The target is a PsbP C-terminal domain-containing protein.

Target sequence: MTRAFPISMRALRVSALGFLIAGLASAAPLKLSNLPVTVEPNEKLLTLTPAGIRSAFPSAAGRPGAVFMTEDRKVSVALEWRAGKLAPNEVEKLVAQFPAVIRAQVPGVKALKADLVQLGGRSWAQFIFTTPGQGDDLRRELLMTSAGGRILVMTIAGNVRDYSRNEALIRNFAGNVRVN

Starting minibinder sequence: MSKKLEKLDDLLYKIFKKITKKRVDEVFKKEGFKDGESVISKRPIRDLAEKFYYQIRIENKLFKK

Backbone model:
Amino acid sequence: MTRAFPISMRALRVSALGFLIAGLASAAPLKLSNLPVTVEPNEKLLTLTPAGIRSAFPSAAGRPGAVFMTEDRKVSVALEWRAGKLAPNEVEKLVAQFPAVIRAQVPGVKALKADLVQLGGRSWAQFIFTTPGQGDDLRRELLMTSAGGRILVMTIAGNVRDYSRNEALIRNFAGNVRVN
Amino acid sequence: MSKKLEKLDDLLYKIFKKITKKRVDEVFKKEGFKDGESVISKRPIRDLAEKFYYQIRIENKLFKK
């Protein structure tokens, strides 16, 4: 091995720079085939196969249309286009009414946020809360909007520690979900 | 996918729907939310509440050993 550092270092730097530039320009929107949704793919989010989704959600009645997970499998994002009707002007009613239902349904729930937010040019009802878990609390975020007059739900879940560690990735992904 | 597991989950889901309907009605009464203010206003809340309850059970399977 010769000490050809100048040449090897230059070639290595050029390759690294080219890779970084190409990587930054590679994100393209993905229209999901089974949901009225376009997402921005991210190499740090795993996409579950249909078989993986069926394994995790055996009942068709509760099965999301798409599921993404962090590489460590500690935080999940699920998208479901439900048959239930929701008009665009009713999304705000969810913000006002749903927290009382969450508190009644879930022992030990601690509500952190309930608000109307803008994501991808559309209003979403956002609910963030924690529930007791094994050692760590579980953090959940529900985002709900009207798509084609039906309920579209994005559910993000993980324990508080893992959610915090993945916050920027999750915010970026969720903020780029667009309704078709 | 096991048909026995799917049938059990379907039964549990039906039970959750029934419980959720009763719970939402109780919450609306307690909080003074007007029933029928919109034909749809209680329905989306029922739908989401039953999904949420079911989802918590499934998430426990995904995140526990």

Every structure and binding outcome here is a computed prediction, with no affinity measurement behind it.

## Step 1: positions 38, 58 and 63

What happens when the binder takes S38->G in its loop and I58->T and F63->K in helix 2?

Result: Predicted binding is essentially unchanged, so the starting design remains the incumbent. Originally, I58 rests on target F57, F63 lies against target K74, A157 and G158, and S38 has no steady partner. The variant cannot be placed confidently, so contacts do not explain the tie.

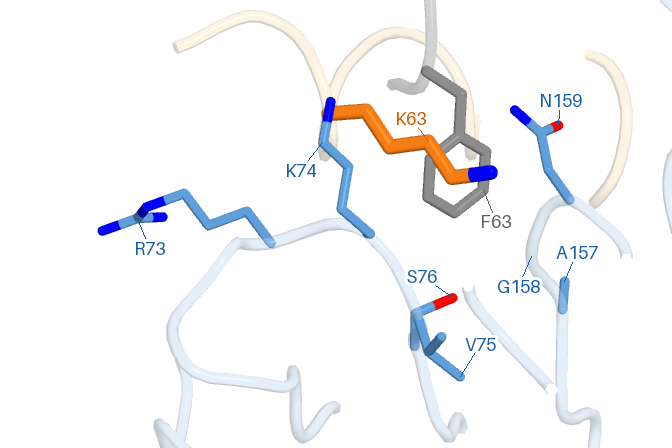
F63->K near target K74, A157 and G158, with the old side chain gray, the new one orange and target residues blue. Throughout, dashed lines are the polar contacts of just the one model drawn; some don't hold up in repeat predictions, and the text doesn't count them.

## Step 2: positions 31 and 49

How do E31->K in helix 1 and A49->L in helix 2 fare?

Result: The pair ranks lower. In the incumbent, E31 meets target A100, while A49 grazes target F98, V101 and Q105. Leucine may crowd that spot, but the new pose is uncertain and neither mutation is isolated.

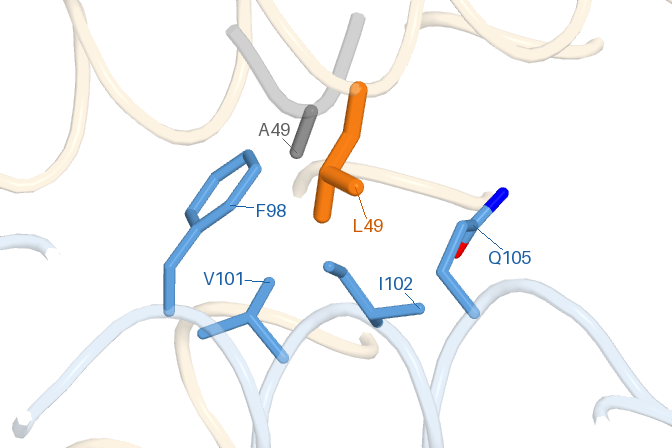
A49->L beside target F98, V101 and Q105.

## Step 3: position 56

Does I56->L in helix 2 matter?

Result: The ranking hardly moves. Leucine keeps isoleucine's contact with target V106 and loses the one with R140, suggesting some latitude in hydrophobic shape here.

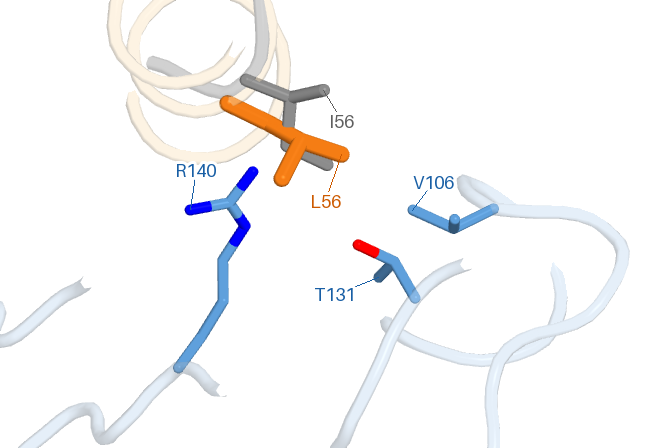
I56->L with target V106 and R140.

## Step 4: positions 31, 48 and 59

What follows from E31->R, together with L48->A and E59->D in helix 2?

Result: Computed binding goes down, and no reliable pose emerges. L48 normally fills a hydrophobic patch of target L94, F98, M144 and I151, and E59 forms a salt bridge with target R140. Shorter side chains may fall short of both, although the change beside target A100 could also contribute.

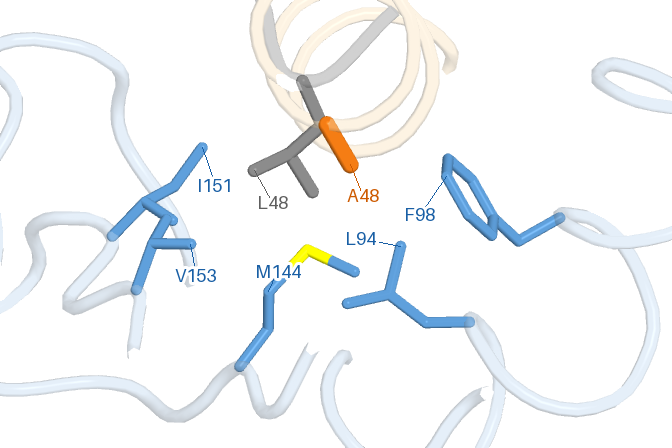
L48->A facing target L94, F98, M144 and I151.

## Step 5: positions 48, 51 and 52

How does helix 2 respond to L48->V, K51->E and F52->V?

Result: The calculation disfavors the set and leaves its placement uncertain. The incumbent's F52 nestles among target I102, V106, F129, R140 and L142, and K51 pairs with target E80. Two valines plausibly underfill the hydrophobic surface, while glutamate could repel E80.

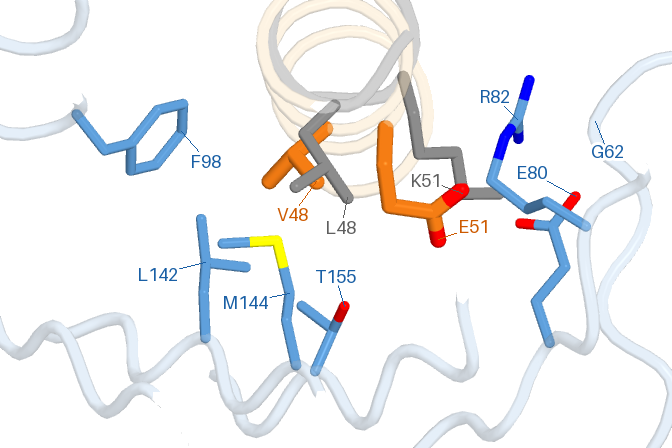
L48->V and K51->E near target E80, R82, F98 and M144.

## Step 6: position 39

What does V39->G do in the binder's loop?

Result: This is a predicted gain, and the variant becomes the incumbent. Valine has no steady partner, and glycine only brushes target E90 and K93. Contact with target Q97 passes from binder I45 to I40, so added flexibility may let the loop settle differently.

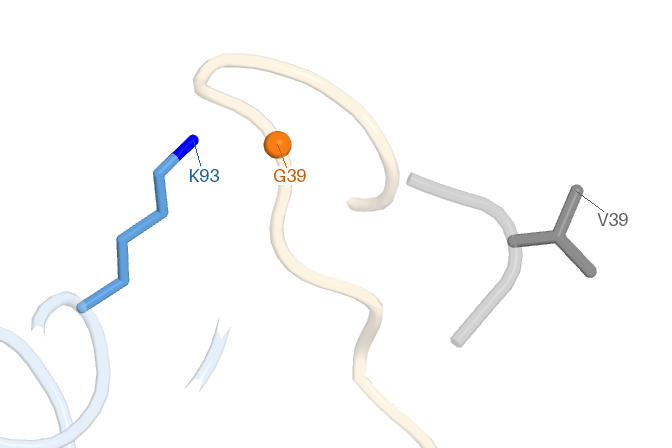
V39->G near target K93, with the old binder overlaid on the new pose.

## Step 7: positions 48 and 63

What is the effect of L48->F with F63->R?

Result: Predicted binding holds about level. F48 keeps target F98 and M144, trading L94 and I151 for L142 and V153. R63 retains target K74 and G158 but loses V75, S76 and A157. The patch around position 48 seems to accommodate a ring, though opposing effects could cancel.

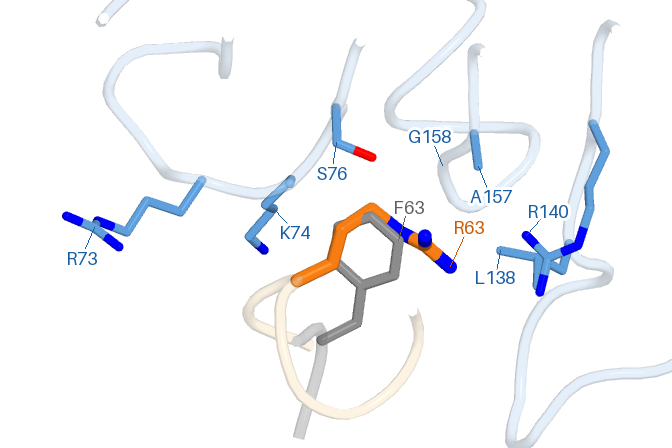
F63->R beside target K74, S76, A157 and G158.

## Step 8: position 50

How does E50->Y in helix 2 compare?

Result: It ranks alongside the incumbent, which stays. Glutamate only skims target Q105, whereas tyrosine hydrogen-bonds to target R82. An extra bond need not bring a net predicted benefit.

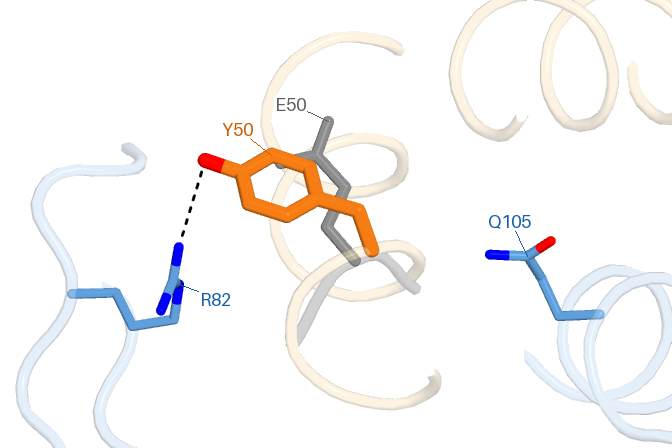
E50->Y with target R82 and Q105.

## Step 9: positions 40 and 44

What comes of I40->V in the loop and P44->S early in helix 2?

Result: Computed binding goes up sharply, making this the incumbent. I40 lies against target K93, L94 and Q97; V40 meets L86, E90 and L94, and its backbone hydrogen-bonds to Q97. Serine replaces proline's contact with target L86 with a hydrogen bond to the K85 backbone. The smaller valine and polar serine may seat this corner better, but they share the credit.

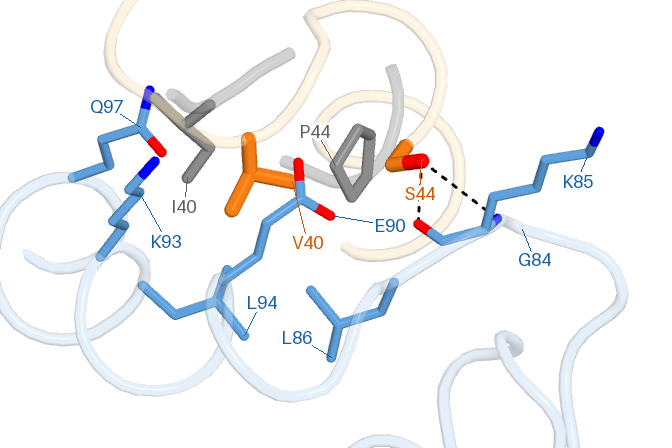
I40->V and P44->S among target K85, L86, E90, L94 and Q97.

## Step 10: positions 38, 40 and 47

How do S38->D and V40->Q in the loop combine with D47->T in helix 2?

Result: The predicted loss is large. Q40 abandons valine's partners, including the Q97 hydrogen bond, for target K85. T47 still touches target R82 but cannot keep aspartate's salt bridge, and position 38 loses its faint touch on target K93. Lost hydrophobic packing and charge pairing are both plausible causes.

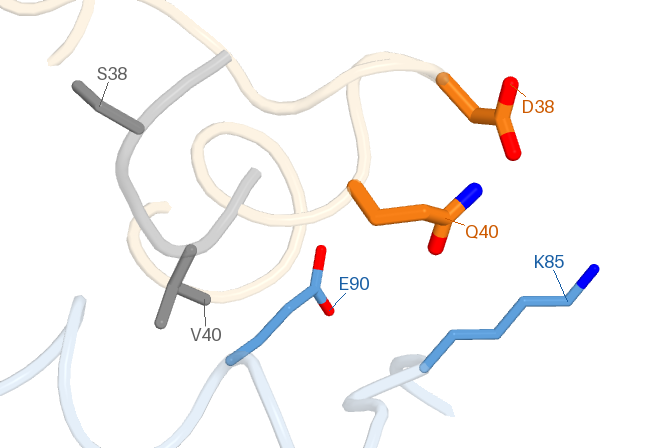
V40->Q and S38->D near target K85 and E90, with the old binder overlaid on the new pose.

## Step 11: position 55

Does Q55->H in helix 2 shift the ranking?

Result: Predicted binding is about the same, and glutamine stays. Both residues lie against target F57 and T155. Histidine adds contact with target P64 but gives up the hydrogen bond to T155, apparently an even trade.

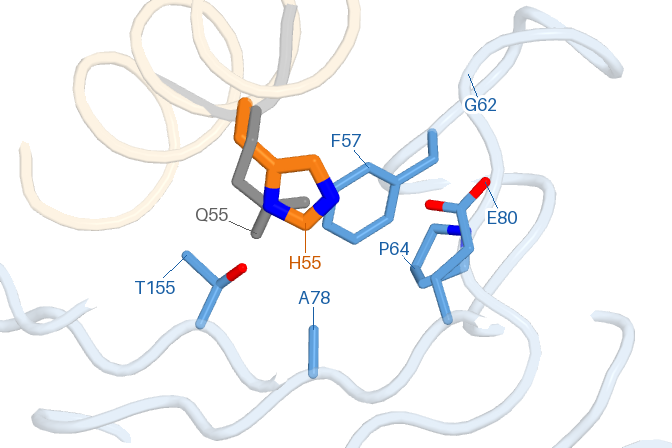
Q55->H with target F57, P64 and T155.

## Step 12: positions 9, 52 and 63

What about D9->N in helix 1, along with F52->W and F63->W?

Result: The variant ranks far lower. N9 loses aspartate's contact with target P58 and its hydrogen bond to the S59 backbone. W52 no longer meets target I102 or Q105. Of F63's broad footing, stretching from target M69 to G158, W63 keeps only L138. The larger rings may fit poorly, but no mutation is tested alone.

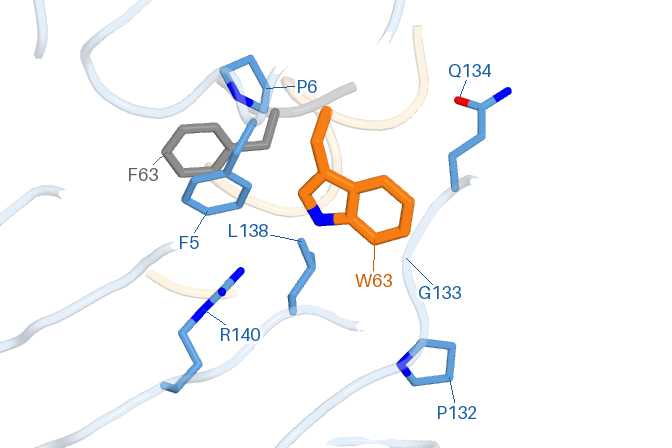
F63->W near target Q134, L138 and R140, with the old binder overlaid on the new pose.

## Step 13: positions 51, 52 and 55

Where do K51->I, F52->L and Q55->H leave the design?

Result: The calculation favors the trio, which becomes the incumbent. I51 stays against target E80 and R82 without lysine's salt bridge, while H55 now hydrogen-bonds to E80. L52 exchanges target F129 for F98 and keeps its other partners. Since Q55->H alone is neutral, the gain presumably needs at least one companion mutation. Removing lysine may free E80 for histidine and ease repulsion from R82.

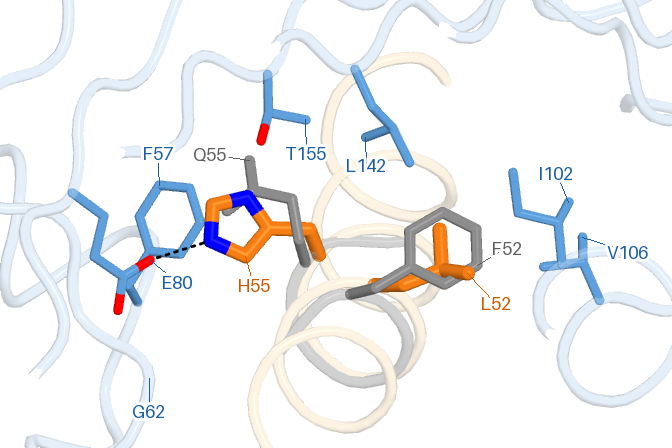
F52->L and Q55->H near target F57, E80, I102, V106 and L142.

## Step 14: positions 49 and 65

What happens with A49->G and, at the binder's tail, K65->L?

Result: Predicted binding is reduced. G49 keeps the backbone hydrogen bond to target Q105 but loses alanine's packing there, and L65 drops lysine's fleeting contact with target Q134. Glycine may also loosen helix 2.

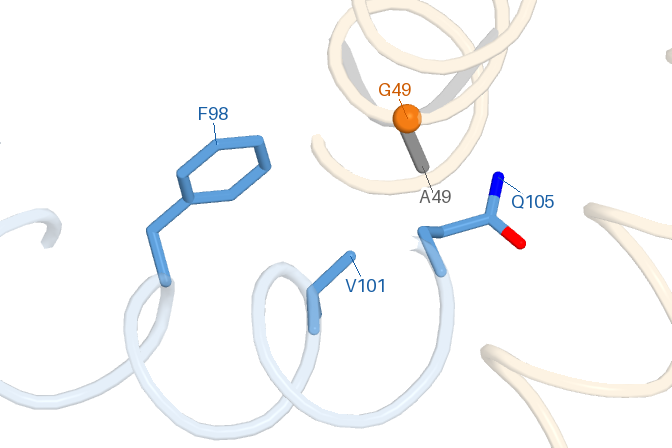
A49->G beside target F98, V101 and Q105.

## Step 15: positions 33 and 49

How does the binder fare with F33->Q in the loop and A49->R?

Result: Computed binding falls steeply, with no dependable pose. The incumbent's F33 rests on target Q97 and its A49 sits close against target Q105. Arginine may be too bulky there, though losing the aromatic ring could matter too.

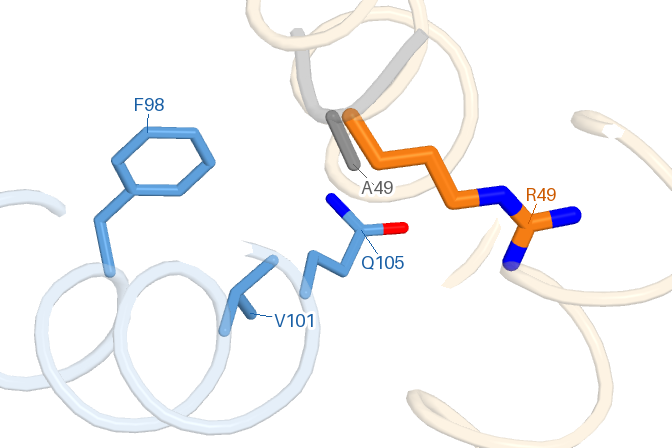
A49->R near target F98, V101 and Q105.

## Step 16: position 5

What does L5->N change in helix 1?

Result: The ranking is much the same. Leucine only grazes target P58 and asparagine finds no steady partner, consistent with a peripheral position.

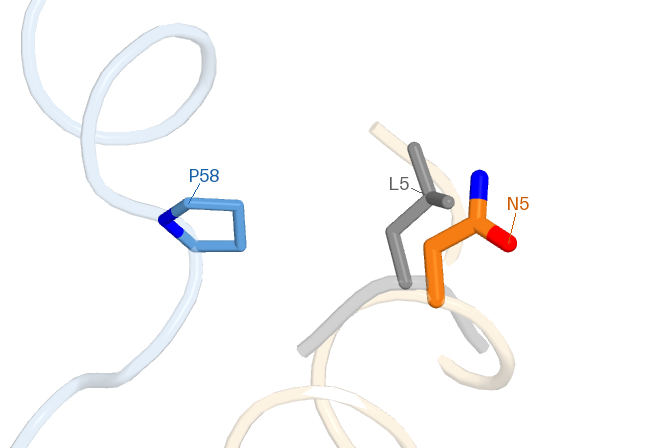
L5->N near target P58.

## Step 17: positions 13, 48 and 49

What is the outcome of Y13->K in helix 1 with L48->M and A49->G?

Result: The combination ranks lower. K13 loses tyrosine's packing on target S59, A61 and G62, and binder E6 and D9 also lose contacts with that loop. M48 keeps leucine's partners and adds target L86, while G49 again loses packing on target Q105. Positions 13 and 49 are therefore the likelier causes.

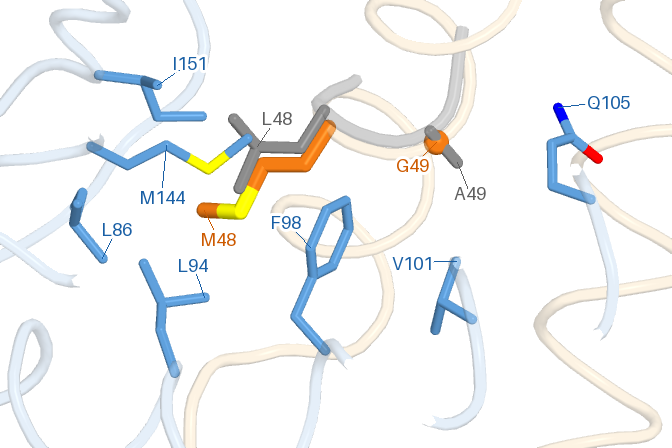
L48->M and A49->G among target L86, L94, F98, Q105 and M144.

## The overall best

The incumbent from step 13 ranks far higher than the start and has a confidently predicted interface. It carries V39->G, I40->V, P44->S, K51->I, F52->L and Q55->H.

Final sequence: MSKKLEKLDDLLYKIFKKITKKRVDEVFKKEGFKDGESGVSKRSIRDLAEILYYHIRIENKLFKK

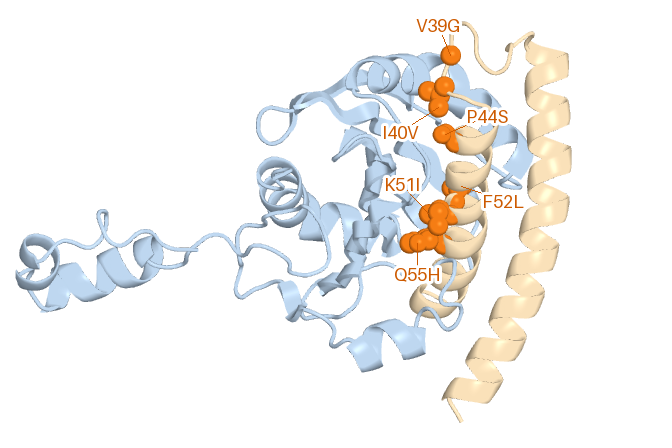
The final complex, with the target pale blue, the binder pale orange and side chains that differ from the start as orange spheres.

## What the target wants

The predictions favor a hydrophobic core on binder helix 2: L48 against target L94, F98, M144 and I151, L52 against F98, I102, V106 and L142, and isoleucine or leucine at 56. Alanine is preferred at 49, where every variant with a smaller or larger residue ranks lower, though always alongside other mutations.

Around that core, the favored design pairs D47 with target R82 and E59 with target R140, and sets I51 and H55 beside target E80. G39, V40 and S44 seat the loop and the start of helix 2. D9 and Y13 hold the target loop around S59, and F63 covers the surface near target K74 and A157, although some variants at 63 rank level.

The calculation disfavors combinations that shrink 48 to alanine or valine, put tryptophan at 52 and 63, make 40 polar while removing the charge at 47, or give up the rings at 13 or 33. These warnings come from grouped mutations, so each individual contribution remains an inference.